Scientist: The target is a globin domain-containing protein from Campylobacterales: MNEETKAIIKSTAPIIKEHGEAITTAMYKRMFEKYPEAKELFKNAEPDQYKKLANMVYAYAANIDNLDALQSGIDKVAHIHVNVNILPEHYPWVGESLIGAIKEVLGEAATPEILNAWEEAYDFLAKVFIAREEEIYAEQ

The starting nanobody, numbered sequentially along its chain, is: QLQLQESGPGLVKPSETLSLTCTVSGGSVSTVYYYWGWIRQPPGKGLEWIGHIHLNRPPNYNPSLENRVTISVDTSKNQFSLKLSSVTAADTAVYYCARGKILPGGSSELDVRGQGTLVTVSS

Backbone model:
């Protein structure tokens, strides 16, 4: 990601975290309505597991300048994802739903520039998780 | 704006391999959000889905073609490609590369398509 995108993420992460519960609620509603198959992924999950992904995205954004601090958290979450059979095809479901939820909750404050930055940040994070999860799947 | 451009030979001999490349501009082929695929339209017939690929992972192919088709991605050139082996006159068609969204159940909805390139299979 370029420095302009990182700056937008860093400056907007606090407002997105402040609205975190509203964004997470909207995200799961959007995802389950459009991608009913996603409900199966959360069938045996504890009620707070879906919040962990959203909170991880917010935490990643807050620490965009300190990526090394995220490695142990990424590894832990990637193992959880493999245990519940998360696949690369699931990531766009979450990403689309997250960006839509940010737009819904923040309204006019969610400018196209802000939404594009978060879309790019999610794409980056998703590929990091997919790569780690592929390694874990191959070790099984 | 996102643009897709097909390239490759317009004439292929029977029993040889048809090889096409799609160059992506205005976006990255290495994105989590989209599939990259190939479709074709034989003369006087409807569109036929050939297959698609997400990231650089194993592709999904039309079962009627899967024994002859290979789709791959070259992230360094921002391209994806089609190889169709053992061609016959029945493979003569306009070939299109395309981008689509991932839908539930593994199907895709195409939202951007290239201009198309005619490939003729002839002696």
């Amino acid at each position: 990601m370029n420095e302009e995108t990182k700056a937008i993420i860093k400056s907007t992460a606090p407002i997105i975290k402040e609205h975190g519960e509203a964004i997470t609620t909207a995200m799961y509603k959007r995802m389950f309505e459009k991608y009913p198959e996603a409900k199966e992924l959360f069938k045996n999950a504890e009620p707070d597991q879906y919040k962990k992904l959203a909170n991880m995205v917010y935490a990643y954004a807050a620490n965009i300048d300190n990526l090394d601090a995220l490695q142990s958290g990424i590894d832990k979450v990637a193992h959880i994802h493999v245990n519940v059979n998360i696949l690369p095809e699931h990531y766009p479901w979450v990403g689309e739903s997250l960006i839509g939820a940010i737009k819904e909750v923040l309204g006019e404050a969610a400018t196209p520039e802000i939404l594009n930055a978060w879309e790019e940040a999610y794409d980056f994070l998703a590929k990091v998780f997919i790569a780690r999860e592929e390694e874990i799947y191959a070790e099984q | 704006q996102l643009q897709l451009q097909e390239s490759g030979p317009g004439l292929v001999k029977p029993s040889e391999t048809l090889s096409l490349t799609c160059t992506v501009s205005g976006g990255s082929v290495s994105t989590v959000y989209y599939y990259w695929g190939w479709i074709r339209q034989p003369p006087g017939k409807g569109l036929e889905w050939i297959g698609h690929i997400h990231l650089n992972r194993p592709p999904n192919y039309n079962p009627s073609l899967e024994n002859r088709v290979t789709i791959s991605v070259d992230t360094s050139k921002n391209q994806f490609s089609l190889k169709l082996s053992s061609v016959t006159a029945a493979d003569t068609a306009v070939y299109y590369c395309a981008r689509g969204k991932i839908l539930p159940g593994g199907s895709s909805e195409l939202d951007v398509r290239g201009q198309g390139t005619l490939v003729t299979v002839s002696s």

Colleague: Every structure and binding outcome here is a computed prediction rather than a measurement.

Scientist: Does S30T, in the binder's CDR1, strengthen binding?

Colleague: No, predicted binding gets much weaker. In the starting design, our reference, S30 hydrogen-bonds through its backbone to target K127. Threonine could in principle keep that bond, but the variant cannot be placed reliably on the target. Its extra methyl may crowd the loop, though there are no dependable contacts to confirm that.

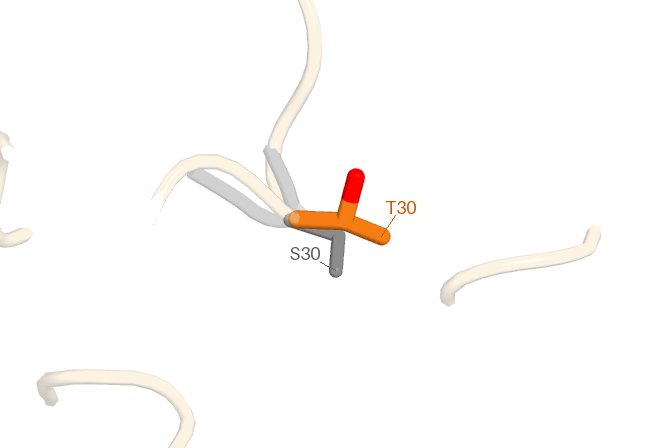
S30T with the old binder laid onto the new pose, old side chain gray and new one orange; target residues, blue in close-ups, are too distant to be drawn here. In every panel, a dashed line is a polar contact in that particular model; only those that persist from model to model count as bonds in the text.

Scientist: Is the P104L variant, changed in CDR3, going to bind worse?

Colleague: Yes, it is predicted to bind far worse. Binder P104 rests against target Y35 and E37, whereas the leucine variant has no clear binding position. Proline restricts its backbone, so it may hold CDR3 in a shape that suits this patch.

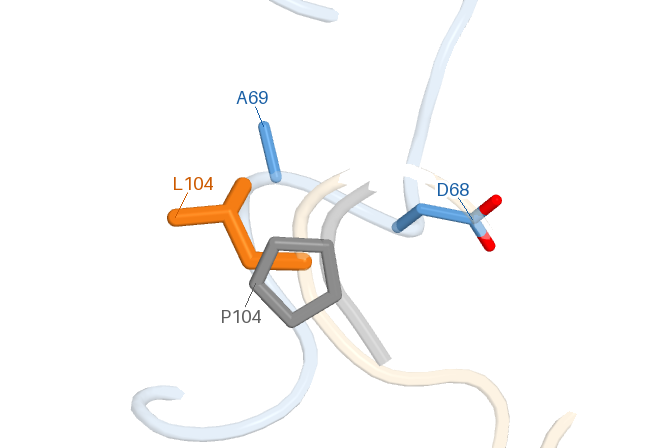
P104L with the old binder laid onto the new pose, showing target D68 and A69.

Scientist: Would Y33A in CDR1 with R57F in CDR2 make the binder better?

Colleague: Probably not; it looks far worse. Binder Y33 lies against target G95, E119, Y122 and D123 and hydrogen-bonds to the E119 backbone. Binder R57 touches target P88 and forms a salt bridge with E134. With that tyrosine ring and that charge gone, the modelled complex is uncertain, and neither swap can be blamed alone.

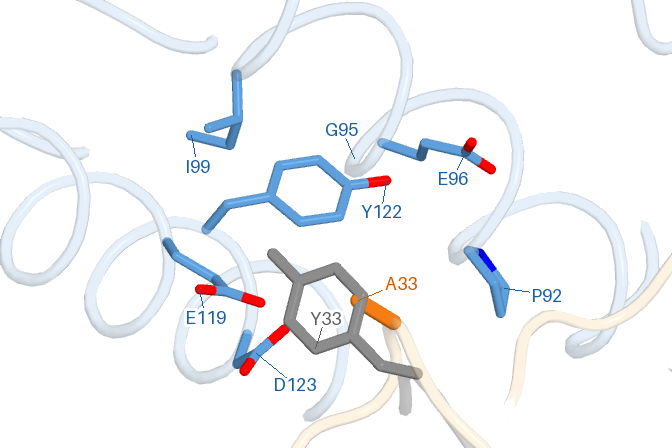
Y33A among target residues including G95, E119, Y122 and D123.

Scientist: True or false: R57K strengthens binding.

Colleague: False; computed binding gets much weaker. Lysine keeps the positive charge, yet no trustworthy arrangement emerges. Charge alone seems insufficient, and the contacts with target P88 and E134 may depend on arginine's longer reach and flat guanidinium group.

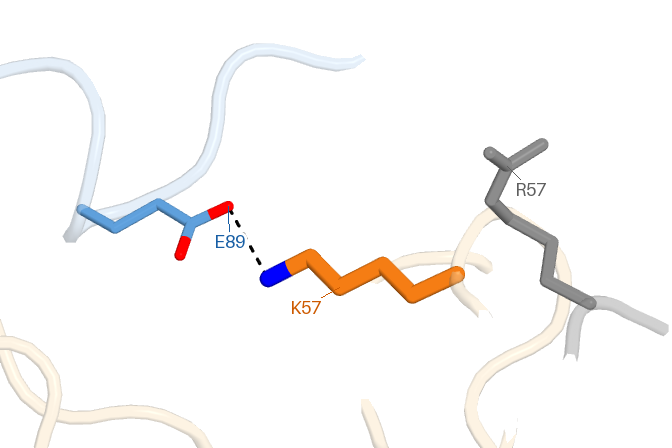
R57K with the old binder overlaid on the new pose, showing target E89.

Scientist: Do P104V and G105L together strengthen binding?

Colleague: No, binding is expected to be far weaker. In the reference, binder P104 meets target Y35 and E37, and the backbone of G105 hydrogen-bonds to E37. The variant's placement is unresolved. Proline and glycine have unusual backbone preferences, so replacing both may reshape this stretch of CDR3, but their effects cannot be separated.

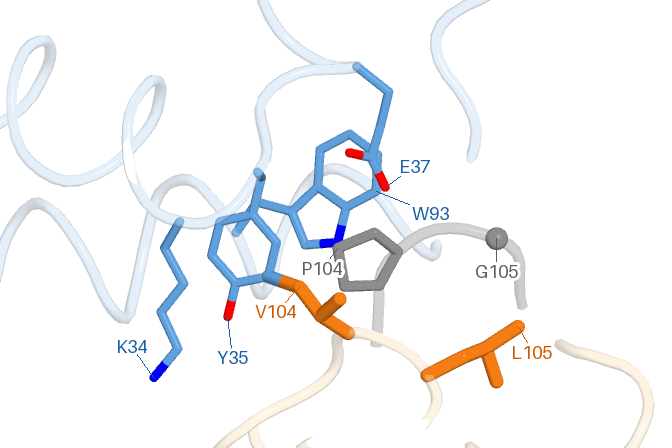
P104V and G105L with target K34, Y35, E37 and W93.

Scientist: Is the R57W variant going to bind worse?

Colleague: Yes, far worse in the prediction. Tryptophan offers a broad surface that might cover target P88, but it cannot form arginine's salt bridge with E134, and the binder finds no convincing fit. Taken with lysine, this suggests the position needs both arginine's shape and its charge.

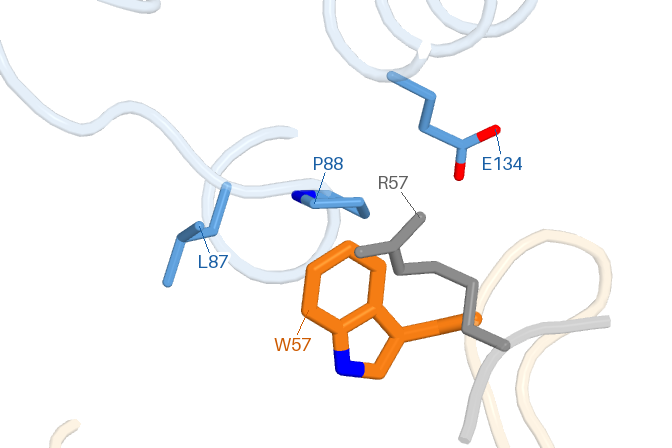
R57W with target L87, P88 and E134.

Scientist: Would P104M make the binder better?

Colleague: Probably not; it looks much worse. Methionine is flexible and might adapt to target Y35 and E37, yet the complex is too uncertain to show any replacement for proline's contacts. As with leucine, a hydrophobic side chain apparently cannot stand in for the compact, rigid ring.

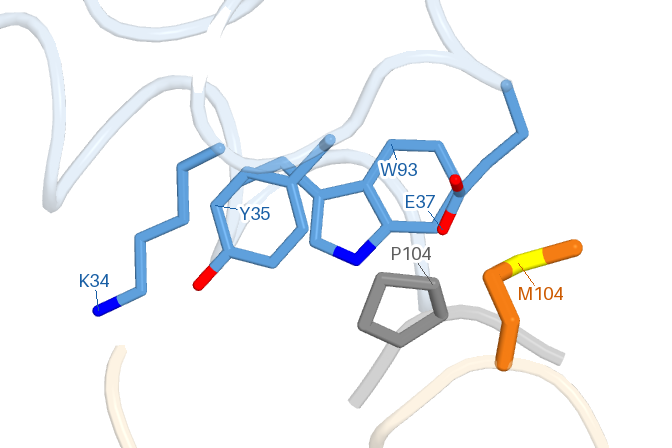
P104M with target K34, Y35, E37 and W93.

Scientist: True or false: Y33W strengthens binding.

Colleague: True, predicted binding improves greatly, and this variant becomes the reference. Binder W33 keeps tyrosine's contacts with target G95, E119, Y122 and D123, including a hydrogen bond to the E119 backbone, and also reaches P92. Target G95 has no side chain, which probably leaves room for the larger ring system. Tryptophan can fill such a space while still offering a hydrogen-bond donor.

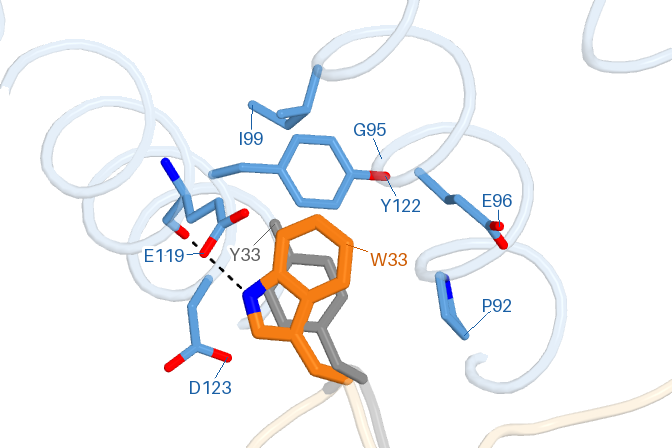
Y33W among target residues including P92, G95, E119, Y122 and D123.

Scientist: Does S30R combined with H54D, in CDR2, strengthen binding?

Colleague: No, modelled binding gets much weaker. In the reference, binder S30 makes its backbone bond to target K127, and binder H54 leans on target P88. The variant has no reliable orientation. Arginine's bulk may disturb CDR1, or a charged aspartate may sit poorly against proline; either or both could be responsible.

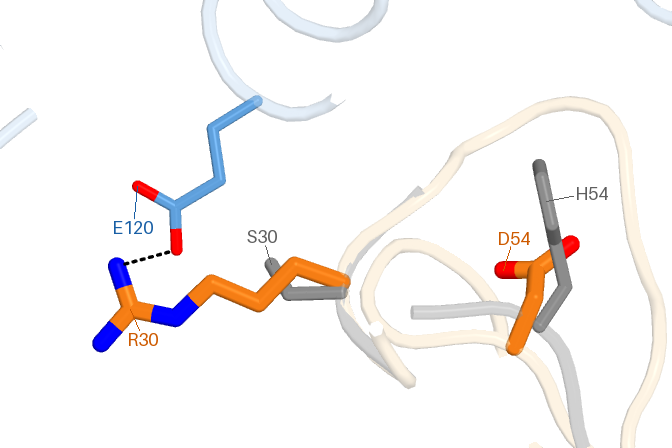
S30R and H54D with the old binder laid onto the new pose, showing target E120.

Scientist: Is the W33R variant going to bind worse?

Colleague: Yes, it is expected to bind far worse. Arginine might seem to suit the acidic target residues E119 and D123, but no credible complex results. Binder W33 also covers target P92, G95 and Y122, so this site probably favors a broad aromatic face over a flexible charged chain.

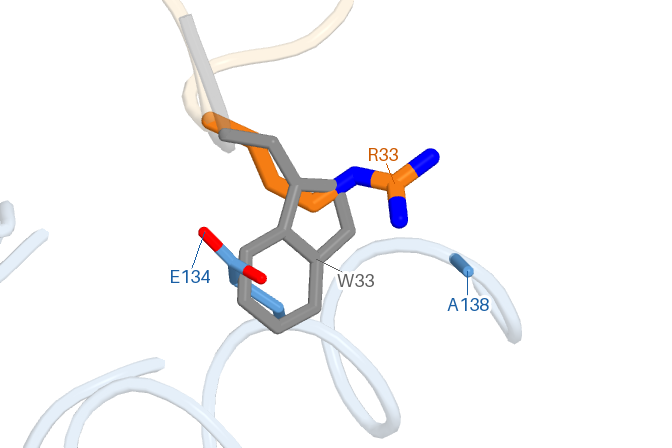
W33R with the old binder overlaid on the new pose, showing target E134 and A138.

Scientist: Would W33F make the binder better?

Colleague: Probably not; it looks worse, though less so than arginine. Phenylalanine still sits against target G95, E119, Y122 and D123. However, it no longer reaches P92, and with no side-chain donor it loses the hydrogen bond to the E119 backbone. An aromatic ring seems enough to preserve the fit, while size and hydrogen bonding may each add to it.

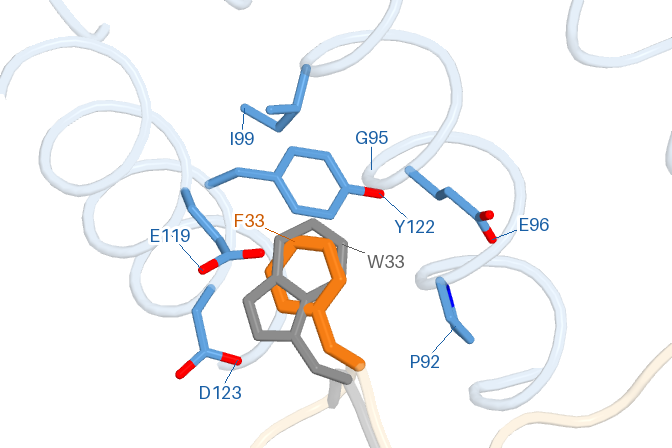
W33F among target residues including P92, G95, E119, Y122 and D123.

Scientist: True or false: H54N strengthens binding.

Colleague: False; predicted binding drops sharply. Asparagine can mimic some of histidine's hydrogen bonding, but the role of binder H54 in the reference is to lie against target P88. The variant's position is doubtful, so I can only infer that losing the ring matters.

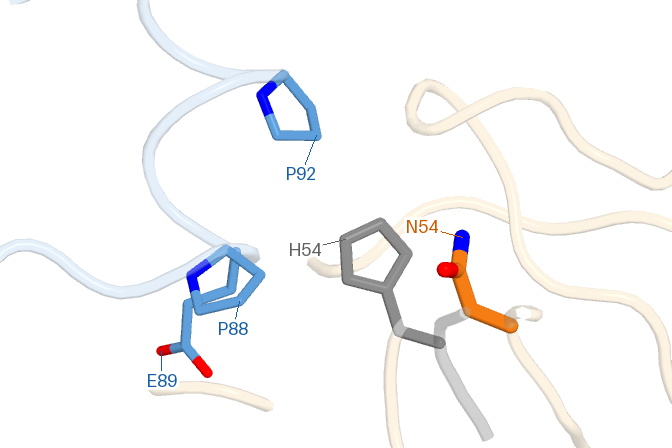
H54N with target P88, E89 and P92.

Scientist: Does T31W, in CDR1, strengthen binding?

Colleague: No, computed binding gets far weaker. Binder T31 hydrogen-bonds to target D123 in the reference, and with tryptophan there is no well-defined interface. A small hydroxyl-bearing residue suits a nearby aspartate, whereas a bulky ring may break that bond and crowd the loop.

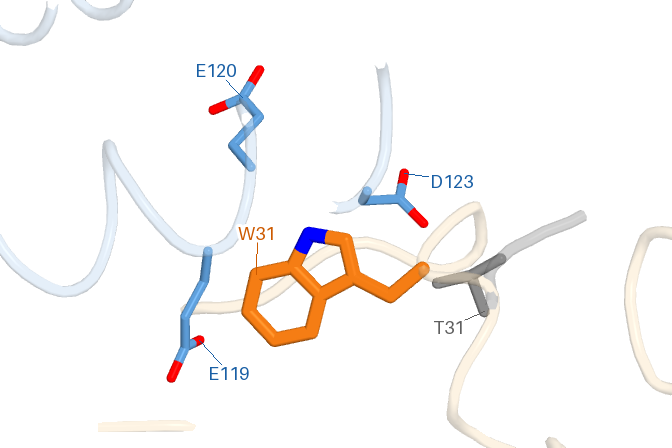
T31W with target E119, E120 and D123.

Scientist: Is the H54Y variant going to bind worse?

Colleague: No, it is predicted to bind better, and Y54 joins W33 in the reference. Histidine touches only target P88, while tyrosine extends over P88, E89 and P92. Aromatic rings often stack well against proline, which may explain the gain. The surroundings adjust too: binder R57 gains a contact with target E89, and binder W33 gives up its contact with P92.

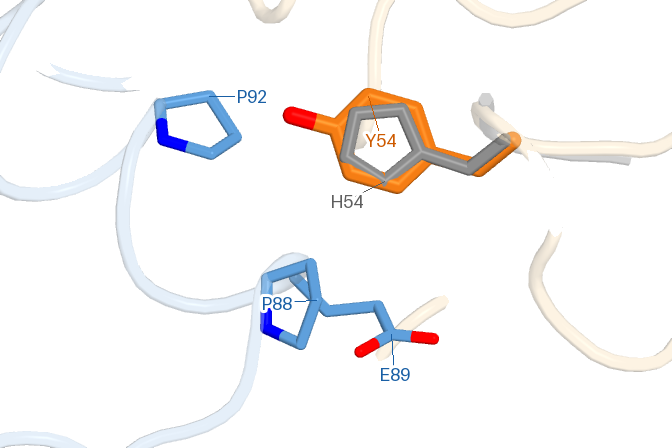
H54Y with target P88, E89 and P92.

Scientist: Would G100L with I102P, both in CDR3, make the binder better?

Colleague: Probably, yes; predicted binding improves, and both swaps enter the reference. Binder position 100 makes no consistent target contact as glycine or leucine, and position 102 touches target P92 before and after. Elsewhere, binder W33 trades a contact with target E96 for one with I99. The swapped residues' own contacts do not explain the gain. Both swaps restrict the backbone and may steady CDR3, but neither can take the credit alone.

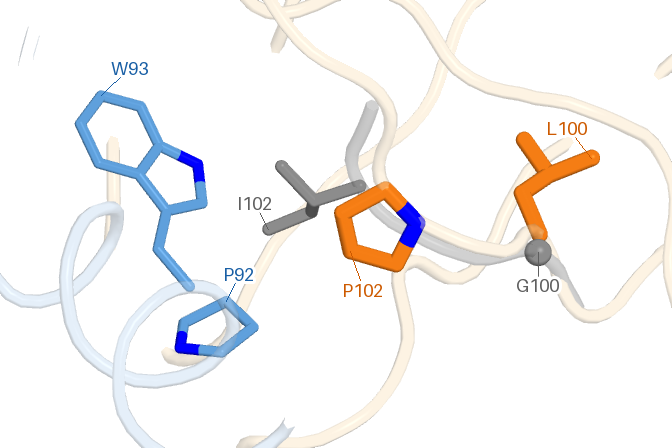
I102P and G100L with target P92 and W93.

Scientist: Which design is best overall?

Colleague: The one carrying Y33W, H54Y, G100L and I102P, which has a confidently modelled interface and is predicted to bind far better than the start: QLQLQESGPGLVKPSETLSLTCTVSGGSVSTVWYYWGWIRQPPGKGLEWIGHIYLNRPPNYNPSLENRVTISVDTSKNQFSLKLSSVTAADTAVYYCARLKPLPGGSSELDVRGQGTLVTVSS

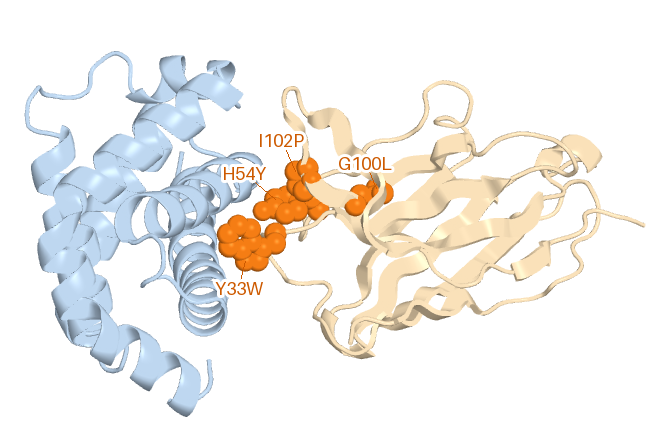
The whole final complex, target pale blue and binder pale orange, with side chains that differ from the start as orange spheres.

Scientist: What does this target want from a binder?

Colleague: The predictions favor aromatic side chains that can also donate hydrogen bonds, laid against the target's helices. In the final design, binder W33 covers target G95, I99, E119, Y122 and D123 and bonds to the E119 backbone. Binder Y54 covers target P88, E89 and P92 and bonds to the P88 backbone.

Beside W33, they favor keeping compact CDR1 residues: S30 bonds through its backbone to target K127, while T31 and the V32 backbone bond to target D123. Binder position 57 does best as arginine, whose salt bridge ends up with target E89 rather than E134. In CDR3, they favor L100 and P102 as a pair, P104 against target K34 and Y35, and G105 bonding through its backbone to target E37.

They argue against enlarging binder residues 30 or 31, removing the rings at 33 or 54, and replacing P104 with an open-chain hydrophobic residue. Even conservative swaps need caution here, since S30T and R57K are both predicted to weaken binding greatly.